Researcher: The target is a TlpA family protein disulfide reductase from unclassified Gammaproteobacteria, possibly a single domain: MKISNYFLIAIGGAVIGAASGFAWRAYDDAGQPEVQTPVAAVRQVDVLPNFTYPDLDGRQRSNDEFADKVVVLNFWATWCPPCRKETPEFVALQEAFGGQVQFIGIAIDDEDPVREFADTYGVNYPLLLGDVDAVAMSRSLGNRYEGLPFTVVAKPGGSVVLRHTGGLERSQLEPLLRELINAG
The starting design is a 71-residue minibinder: QFQFLFFRLFREFFRRKRRGVSKKDRRRFMRLMERYYRQYYRQYYGEDPSEDDQEKFMRFMERYFDRRLRR

Predicted structure:
Amino acid sequence: MKISNYFLIAIGGAVIGAASGFAWRAYDDAGQPEVQTPVAAVRQVDVLPNFTYPDLDGRQRSNDEFADKVVVLNFWATWCPPCRKETPEFVALQEAFGGQVQFIGIAIDDEDPVREFADTYGVNYPLLLGDVDAVAMSRSLGNRYEGLPFTVVAKPGGSVVLRHTGGLERSQLEPLLRELINAG
Amino acid sequence: QFQFLFFRLFREFFRRKRRGVSKKDRRRFMRLMERYYRQYYRQYYGEDPSEDDQEKFMRFMERYFDRRLRR
Repeated sequence: MKISNYFLIAIGGAVIGAASGFAWRAYDDAGQPEVQTPVAAVRQVDVLPNFTYPDLDGRQRSNDEFADKVVVLNFWATWCPPCRKETPEFVALQEAFGGQVQFIGIAIDDEDPVREFADTYGVNYPLLLGDVDAVAMSRSLGNRYEGLPFTVVAKPGGSVVLRHTGGLERSQLEPLLRELINAG
Repeated sequence: QFQFLFFRLFREFFRRKRRGVSKKDRRRFMRLMERYYRQYYRQYYGEDPSEDDQEKFMRFMERYFDRRLRR
């Protein structure tokens, strides 16, 4: 028998009809169901972790550079349509609040597509090339399903105040940014 | 809002890595990823992805897969 079609069918069913965890567990059950810890059992961090990733100029950039600002940390990719949809609004907000707010895009993607995207969309904030551990970092920040886009907002000093799964619109984000700036 | 959940599928796949990953397993998983990318793209935009978007996605996913194997 070729490699099991049930393996591929089970993955397909999970993505289309249900959470992928359910279908994968059904396939993986070789005799007894395992006791499963809920997806939310991993404790999230309340402060931005230290990270360092290269920007498009090859410079290593870290969150320490922005400790005095409100940080909007966005995990994204060029091939991700909702990520593309949110980018013009982030560019506009960076322009409007740039003295007090810093957007940072952690790209889960290759350098050449990211550079092309930055030029096409006129991105005016740092785009950093995430390593394989950037997905795990997003999970520690509350990205329970490890999907894109995922956005975190932190106060000066790095305390996290928003964790947003999926596309984020200006109308959702701008009132929070104004509040954080005024509270400072 | 829509999230692309492909990295969760990678995590579940690699949870089984102690059995080893054949070239055939890799090819089948990548074809599955490609099909799901097309499906999600169509849900969001109402059309198939461009050849360029598909190539960018597949190139990155293959590189990401290979980096995960090295762990």
Where do they meet?

Modeller: Around the target's Trp79, Cys80, Pro81 and Pro82. Nearby target residues include hydrophobic Ile108, Val132 and Val135, acidic Asp110 and Asp131, and a loop containing Tyr145, Glu146 and Leu148. The binder approaches with an N-terminal loop and three helices. Every structure and binding outcome here comes from computational prediction, not measurement.

Researcher: What does the binder mutant Gln1→Met/Arg59→Asp do?

Modeller: Predicted binding is essentially unchanged. Met1, at the N-terminus, grazes the target's Gln32, where glutamine had no steady partner. In helix 3, Asp59 gives up arginine's faint contact with the target's Asp110. Both positions seem peripheral here, and neither swap is kept.

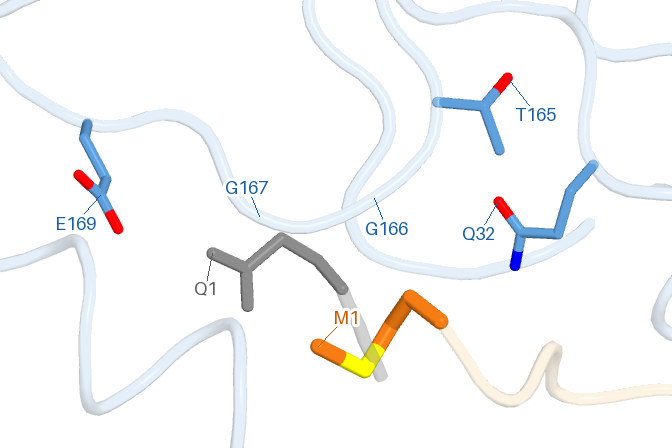
Gln1→Met near the target's Gln32 and Glu169, with the old side chain gray, the new one orange and target residues blue. The close-ups each come from a single predicted structure, whose polar contacts are dashed; a bond that most other predictions lack is treated as absent in the text.

Researcher: And Gln39→Glu/Tyr44→Lys, in helix 2?

Modeller: The modelled interface deteriorates sharply, and the binder can no longer be placed reliably. Gln39 had no steady contact, but Tyr44 lay against the target's Pro81 and Pro82. Aromatic rings stack well on proline, so losing this one is the likelier cause, although the swaps are not separated.

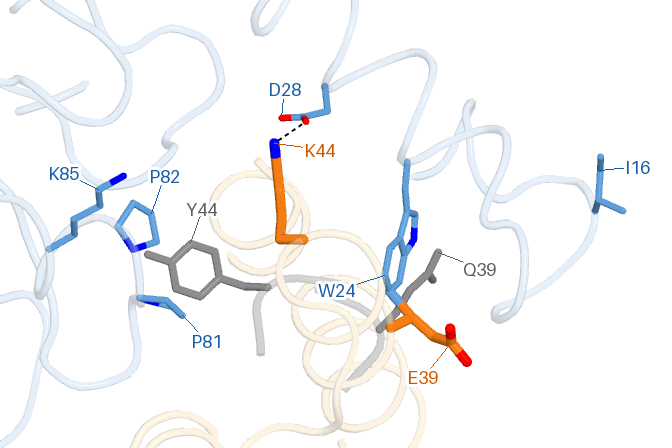
Gln39→Glu/Tyr44→Lys with the target's Trp24, Pro81, Pro82 and Lys85.

Researcher: What about Phe13→Gln/Phe57→Lys?

Modeller: It is predicted to bind more weakly. In helix 1, Gln13 loses phenylalanine's contact with the target's Phe7. In helix 3, Lys57 still reaches the target's Trp79, but a flexible, charged chain probably covers that indole less well than a ring. The starting design stays.

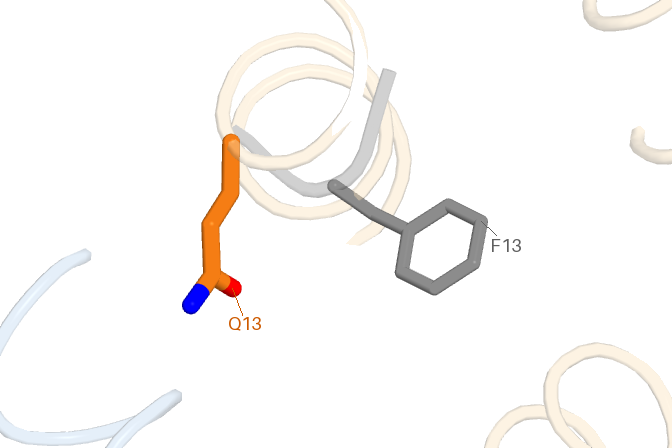
Phe13→Gln, with the old binder overlaid on the new pose and no target residue near enough to draw.

Researcher: How does Leu5→Arg/Lys56→Gln fare?

Modeller: Predicted binding is stronger, making this the best design so far. In the N-terminal loop, Arg5 rests against the target's Tyr145, which leucine only brushed; arginine's flat guanidinium suits aromatic faces. In helix 3, Gln56 trades lysine's contacts with the target's Pro113 and Glu116 for a hydrogen bond to Thr78. The binder's Tyr40 also settles onto the proline pair. Either swap could be responsible, and both carry forward.

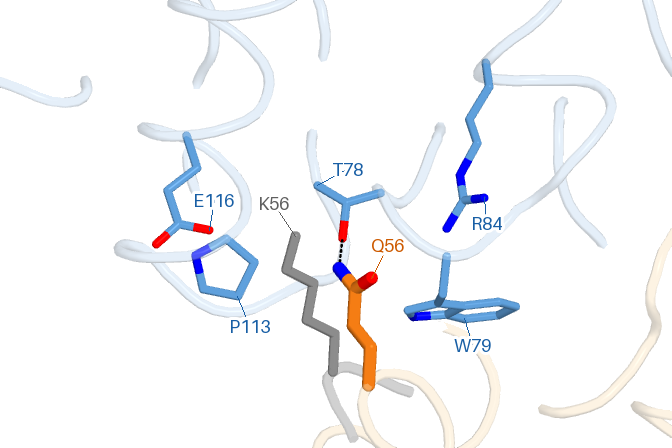
Lys56→Gln among the target's Thr78, Trp79, Pro113 and Glu116.

Researcher: On that background, what does Glu12→Asp/Arg67→Phe do?

Modeller: It ranks about level, so it is not kept. Asp12, in helix 1, skims the target's Arg25, where glutamate had no partner. In helix 3, Phe67 exchanges salt bridges with the target's Asp110 and Asp131 for packing against Val132, Asp133 and Ala136. The gains and losses may cancel.

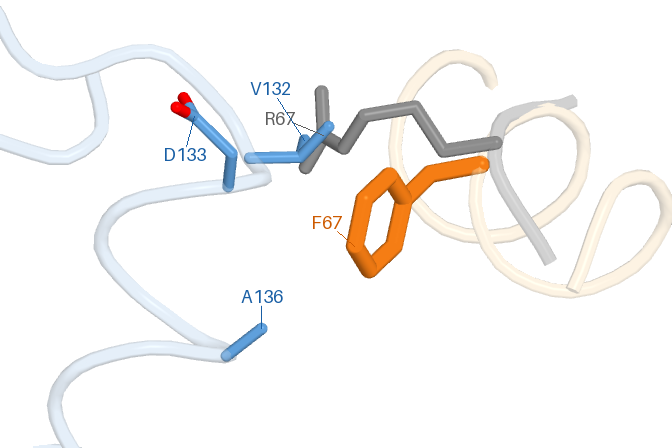
Arg67→Phe beside the target's Val132, Asp133 and Ala136, with the old binder overlaid on the new pose.

Researcher: And Tyr44→Gln alone?

Modeller: That swap is predicted to weaken binding greatly. Tyrosine covered the target's Pro81, Pro82 and Lys85, whereas glutamine finds no lasting contact, and the binder's Tyr40 also leaves Pro81. This isolates position 44, and together with the lysine mutant suggests that the prolines need a broad ring here.

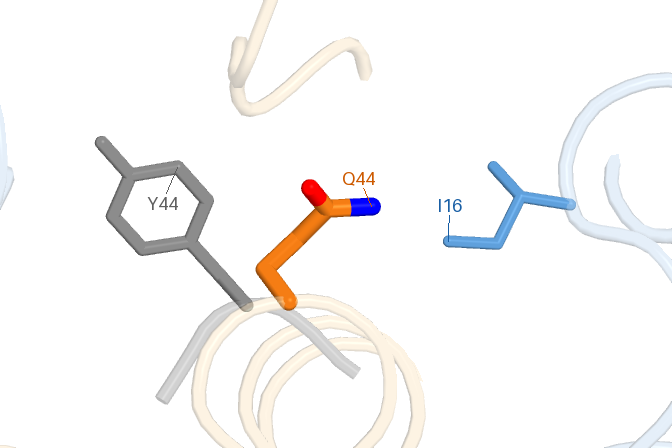
Tyr44→Gln and the target's Ile16, with the old binder overlaid on the new pose.

Researcher: What happens with Arg63→Thr/Arg71→Glu?

Modeller: Predicted binding hardly moves, and the pair is set aside. Thr63, in helix 3, still touches the target's Asp110 but cannot form arginine's salt bridge. At the C-terminus, Glu71 leans on the target's Val132, which arginine only grazed. The bridge may be dispensable, or its loss offset.

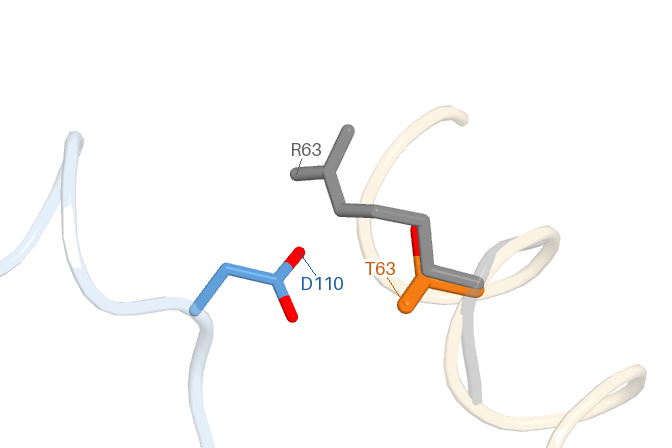
Arg63→Thr beside the target's Asp110, with the old binder overlaid on the new pose.

Researcher: How about Gln3→Asn/Tyr40→Leu?

Modeller: This mutant ranks worse. Gln3, in the N-terminal loop, hydrogen-bonded to the target's Asn143 and the backbone of Gly147 and Pro149. The shorter asparagine still touches Gly147 and Thr165 but loses those bonds. In helix 2, Leu40 gives up tyrosine's hold on the proline pair. Either loss could explain the decline.

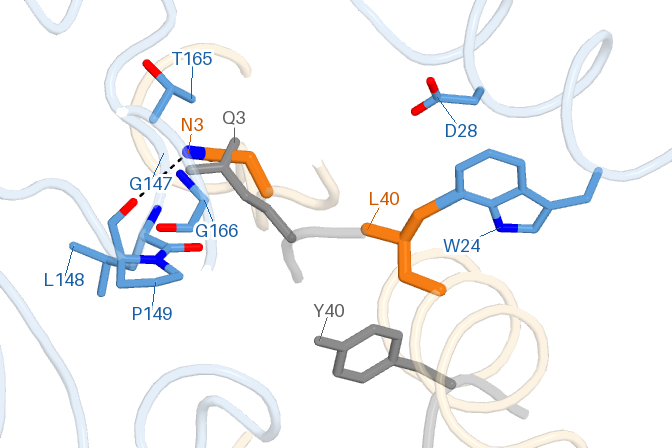
Gln3→Asn/Tyr40→Leu with the target's Trp24, Gly147, Pro149 and Thr165.

Researcher: What about Tyr41→Met/Tyr45→Asn, also in helix 2?

Modeller: Predicted binding is weaker. Both tyrosines lay against the target's Pro81, and Tyr45 hydrogen-bonded to its backbone. Met41 keeps contact, but Asn45 hardly reaches the proline and loses the bond. Less aromatic cover over Pro81 is a plausible cause.

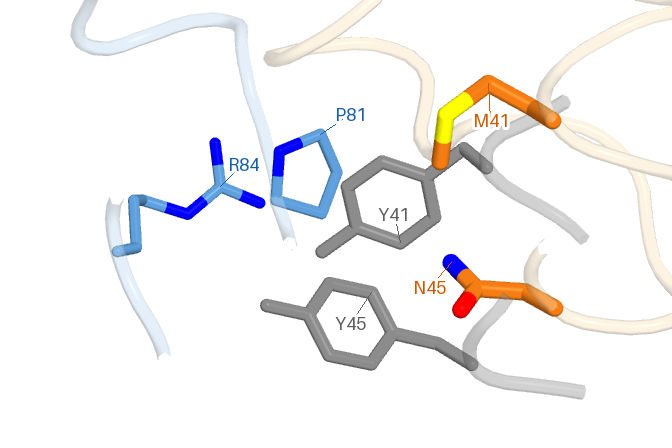
Tyr41→Met/Tyr45→Asn near the target's Pro81 and Arg84.

Researcher: And Tyr37→Glu/Tyr41→Glu?

Modeller: It ranks far worse, with no dependable binding arrangement. Tyr37, in helix 2, hydrogen-bonded to the backbone of the target's Trp79, while Tyr41 covered Pro81. Carboxylates are costly to bury, so they probably suit this largely nonpolar patch poorly, despite the target's nearby Arg84.

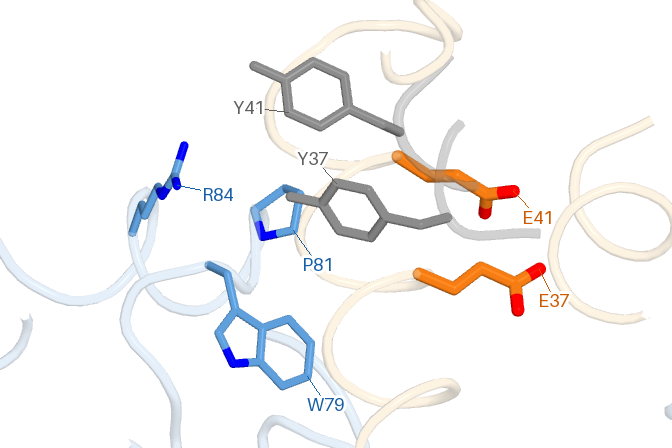
Tyr37→Glu/Tyr41→Glu overlaid on the earlier design's pose, with the target's Trp79, Pro81 and Arg84.

Researcher: What does Phe7→Leu/Gln56→Thr do?

Modeller: The modelled interface deteriorates. In helix 1, Phe7 touched the target's Ile108, Val135 and Leu148. The smaller leucine keeps only Val135 of these, though it adds a backbone hydrogen bond with Glu146. Thr56 touches the target's Pro113 but loses glutamine's bond to Thr78. Reduced reach at either position may be to blame.

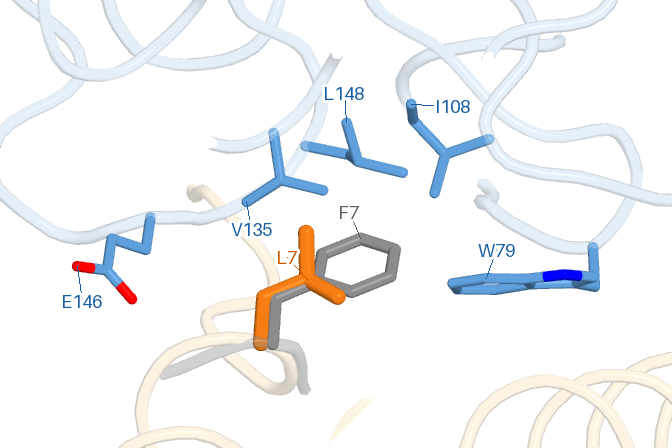
Phe7→Leu among the target's Ile108, Val135, Glu146 and Leu148.

Researcher: And Tyr64→Lys/Arg68→Gln, in helix 3?

Modeller: This pair is predicted to weaken binding. Both original residues rested on the target's Val132; Lys64 still does, but Gln68 does not. The binder also repositions, costing its Gln3 the hydrogen bonds to the target's Asn143 and Gly147, so the damage may be partly indirect.

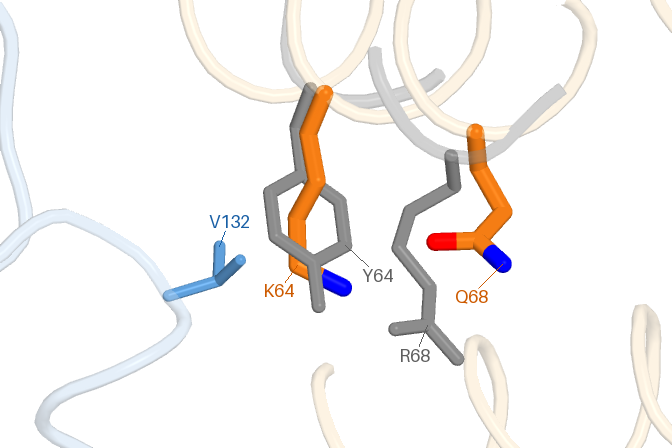
Tyr64→Lys/Arg68→Gln near the target's Val132, with the old binder overlaid on the new pose.

Researcher: How does Tyr41→Phe/Arg67→Tyr compare?

Modeller: It is predicted to bind more tightly and becomes the best design so far. Phe41 stays against the target's Pro81, suggesting that the hydroxyl is unnecessary. Tyr67 exchanges arginine's salt bridges for a nonpolar bed of the target's Val132, Val135 and Ala136. The binder shifts: its Phe2 and Phe6 gain backbone hydrogen bonds with the target's Gly167 and Tyr145, while its Phe7 leaves Ile108, Val135 and Leu148. The Phe67 mutant made a similar exchange without a gain, so a ring at 67 is not the whole explanation. Both swaps carry forward.

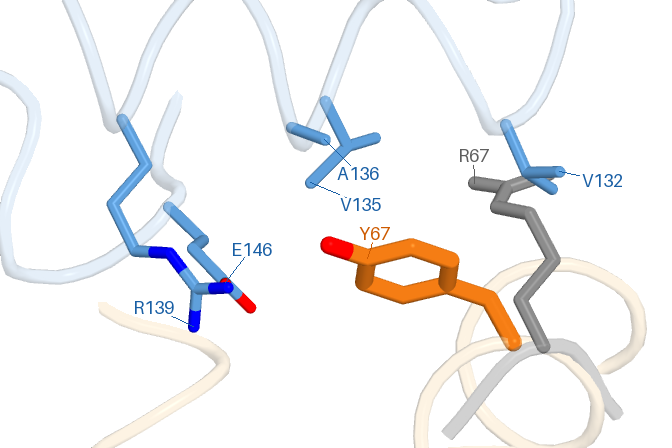
Arg67→Tyr beside the target's Val132, Val135 and Ala136, with the old binder overlaid on the new pose.

Researcher: What about Arg68→Phe on that design?

Modeller: Predicted binding is weaker. Arg68 now forms a salt bridge with the target's Glu146, despite the like charge of nearby Arg139. Phenylalanine finds no steady partner, and the binder's Phe6 and Phe7 lose their backbone bonds with the target's Tyr145. Arginine may help hold this arrangement, and it stays.

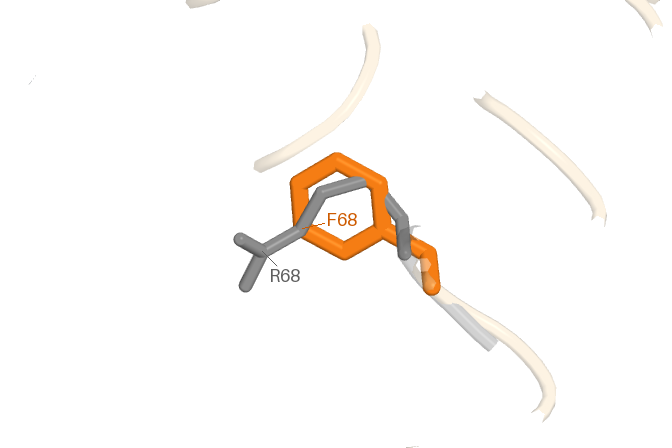
Arg68→Phe, with the old binder overlaid on the new pose and no target residue near enough to draw.

Researcher: And Arg63→Lys?

Modeller: The modelled interface improves, and the swap is kept. Arginine paired with the target's Asp110; lysine bridges both Asp110 and Asp131 and lies against Val132. Its compact charged tip may fit between the carboxylates better. The binder's Glu12 and Phe13 also gain contact with the target's Phe22.

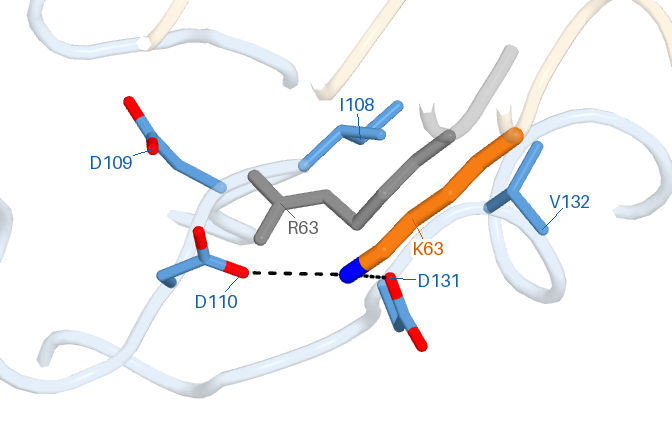
Arg63→Lys among the target's Asp110, Asp131 and Val132.

Researcher: Which design is best overall?

Modeller: That one, carrying Leu5→Arg/Tyr41→Phe/Lys56→Gln/Arg63→Lys/Arg67→Tyr. It ranks far better than the start, with a confidently predicted interface: QFQFRFFRLFREFFRRKRRGVSKKDRRRFMRLMERYYRQYFRQYYGEDPSEDDQEQFMRFMEKYFDYRLRR

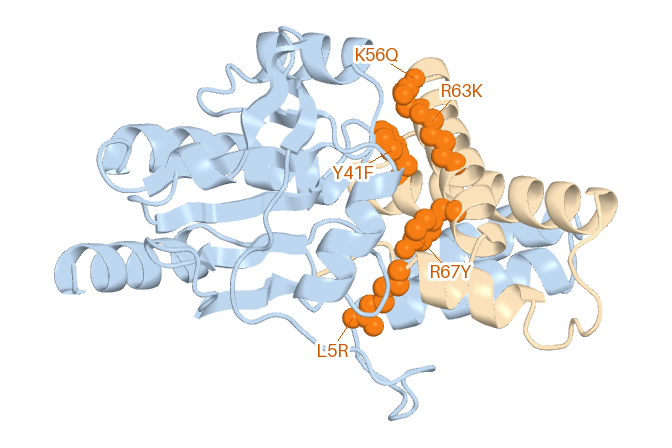
The final complex, with the target pale blue, the binder pale orange and side chains differing from the start as orange spheres.

Researcher: So what does this target want from a binder?

Modeller: The predictions favor aromatic cover over the target's Trp79, Pro81 and Pro82. Binder Tyr44 has the clearest support; evidence for the rings at 37, 40, 41, 45 and 57 comes from paired swaps. Single swaps favor Lys63 by the target's Asp110 and Asp131, and Arg68 by Glu146.

With less certainty, they favor binder Gln3, Arg5 and Phe7 along the target's Asn143 to Pro149 stretch, Gln56 hydrogen-bonding near Trp79, and Tyr64 and Tyr67 by Glu146 and Val132 respectively. They disfavor shortening the side chains at 3, 7 or 56, removing the charge at 68 and, above all, putting charged or small polar residues in place of the rings facing the target's tryptophan and prolines.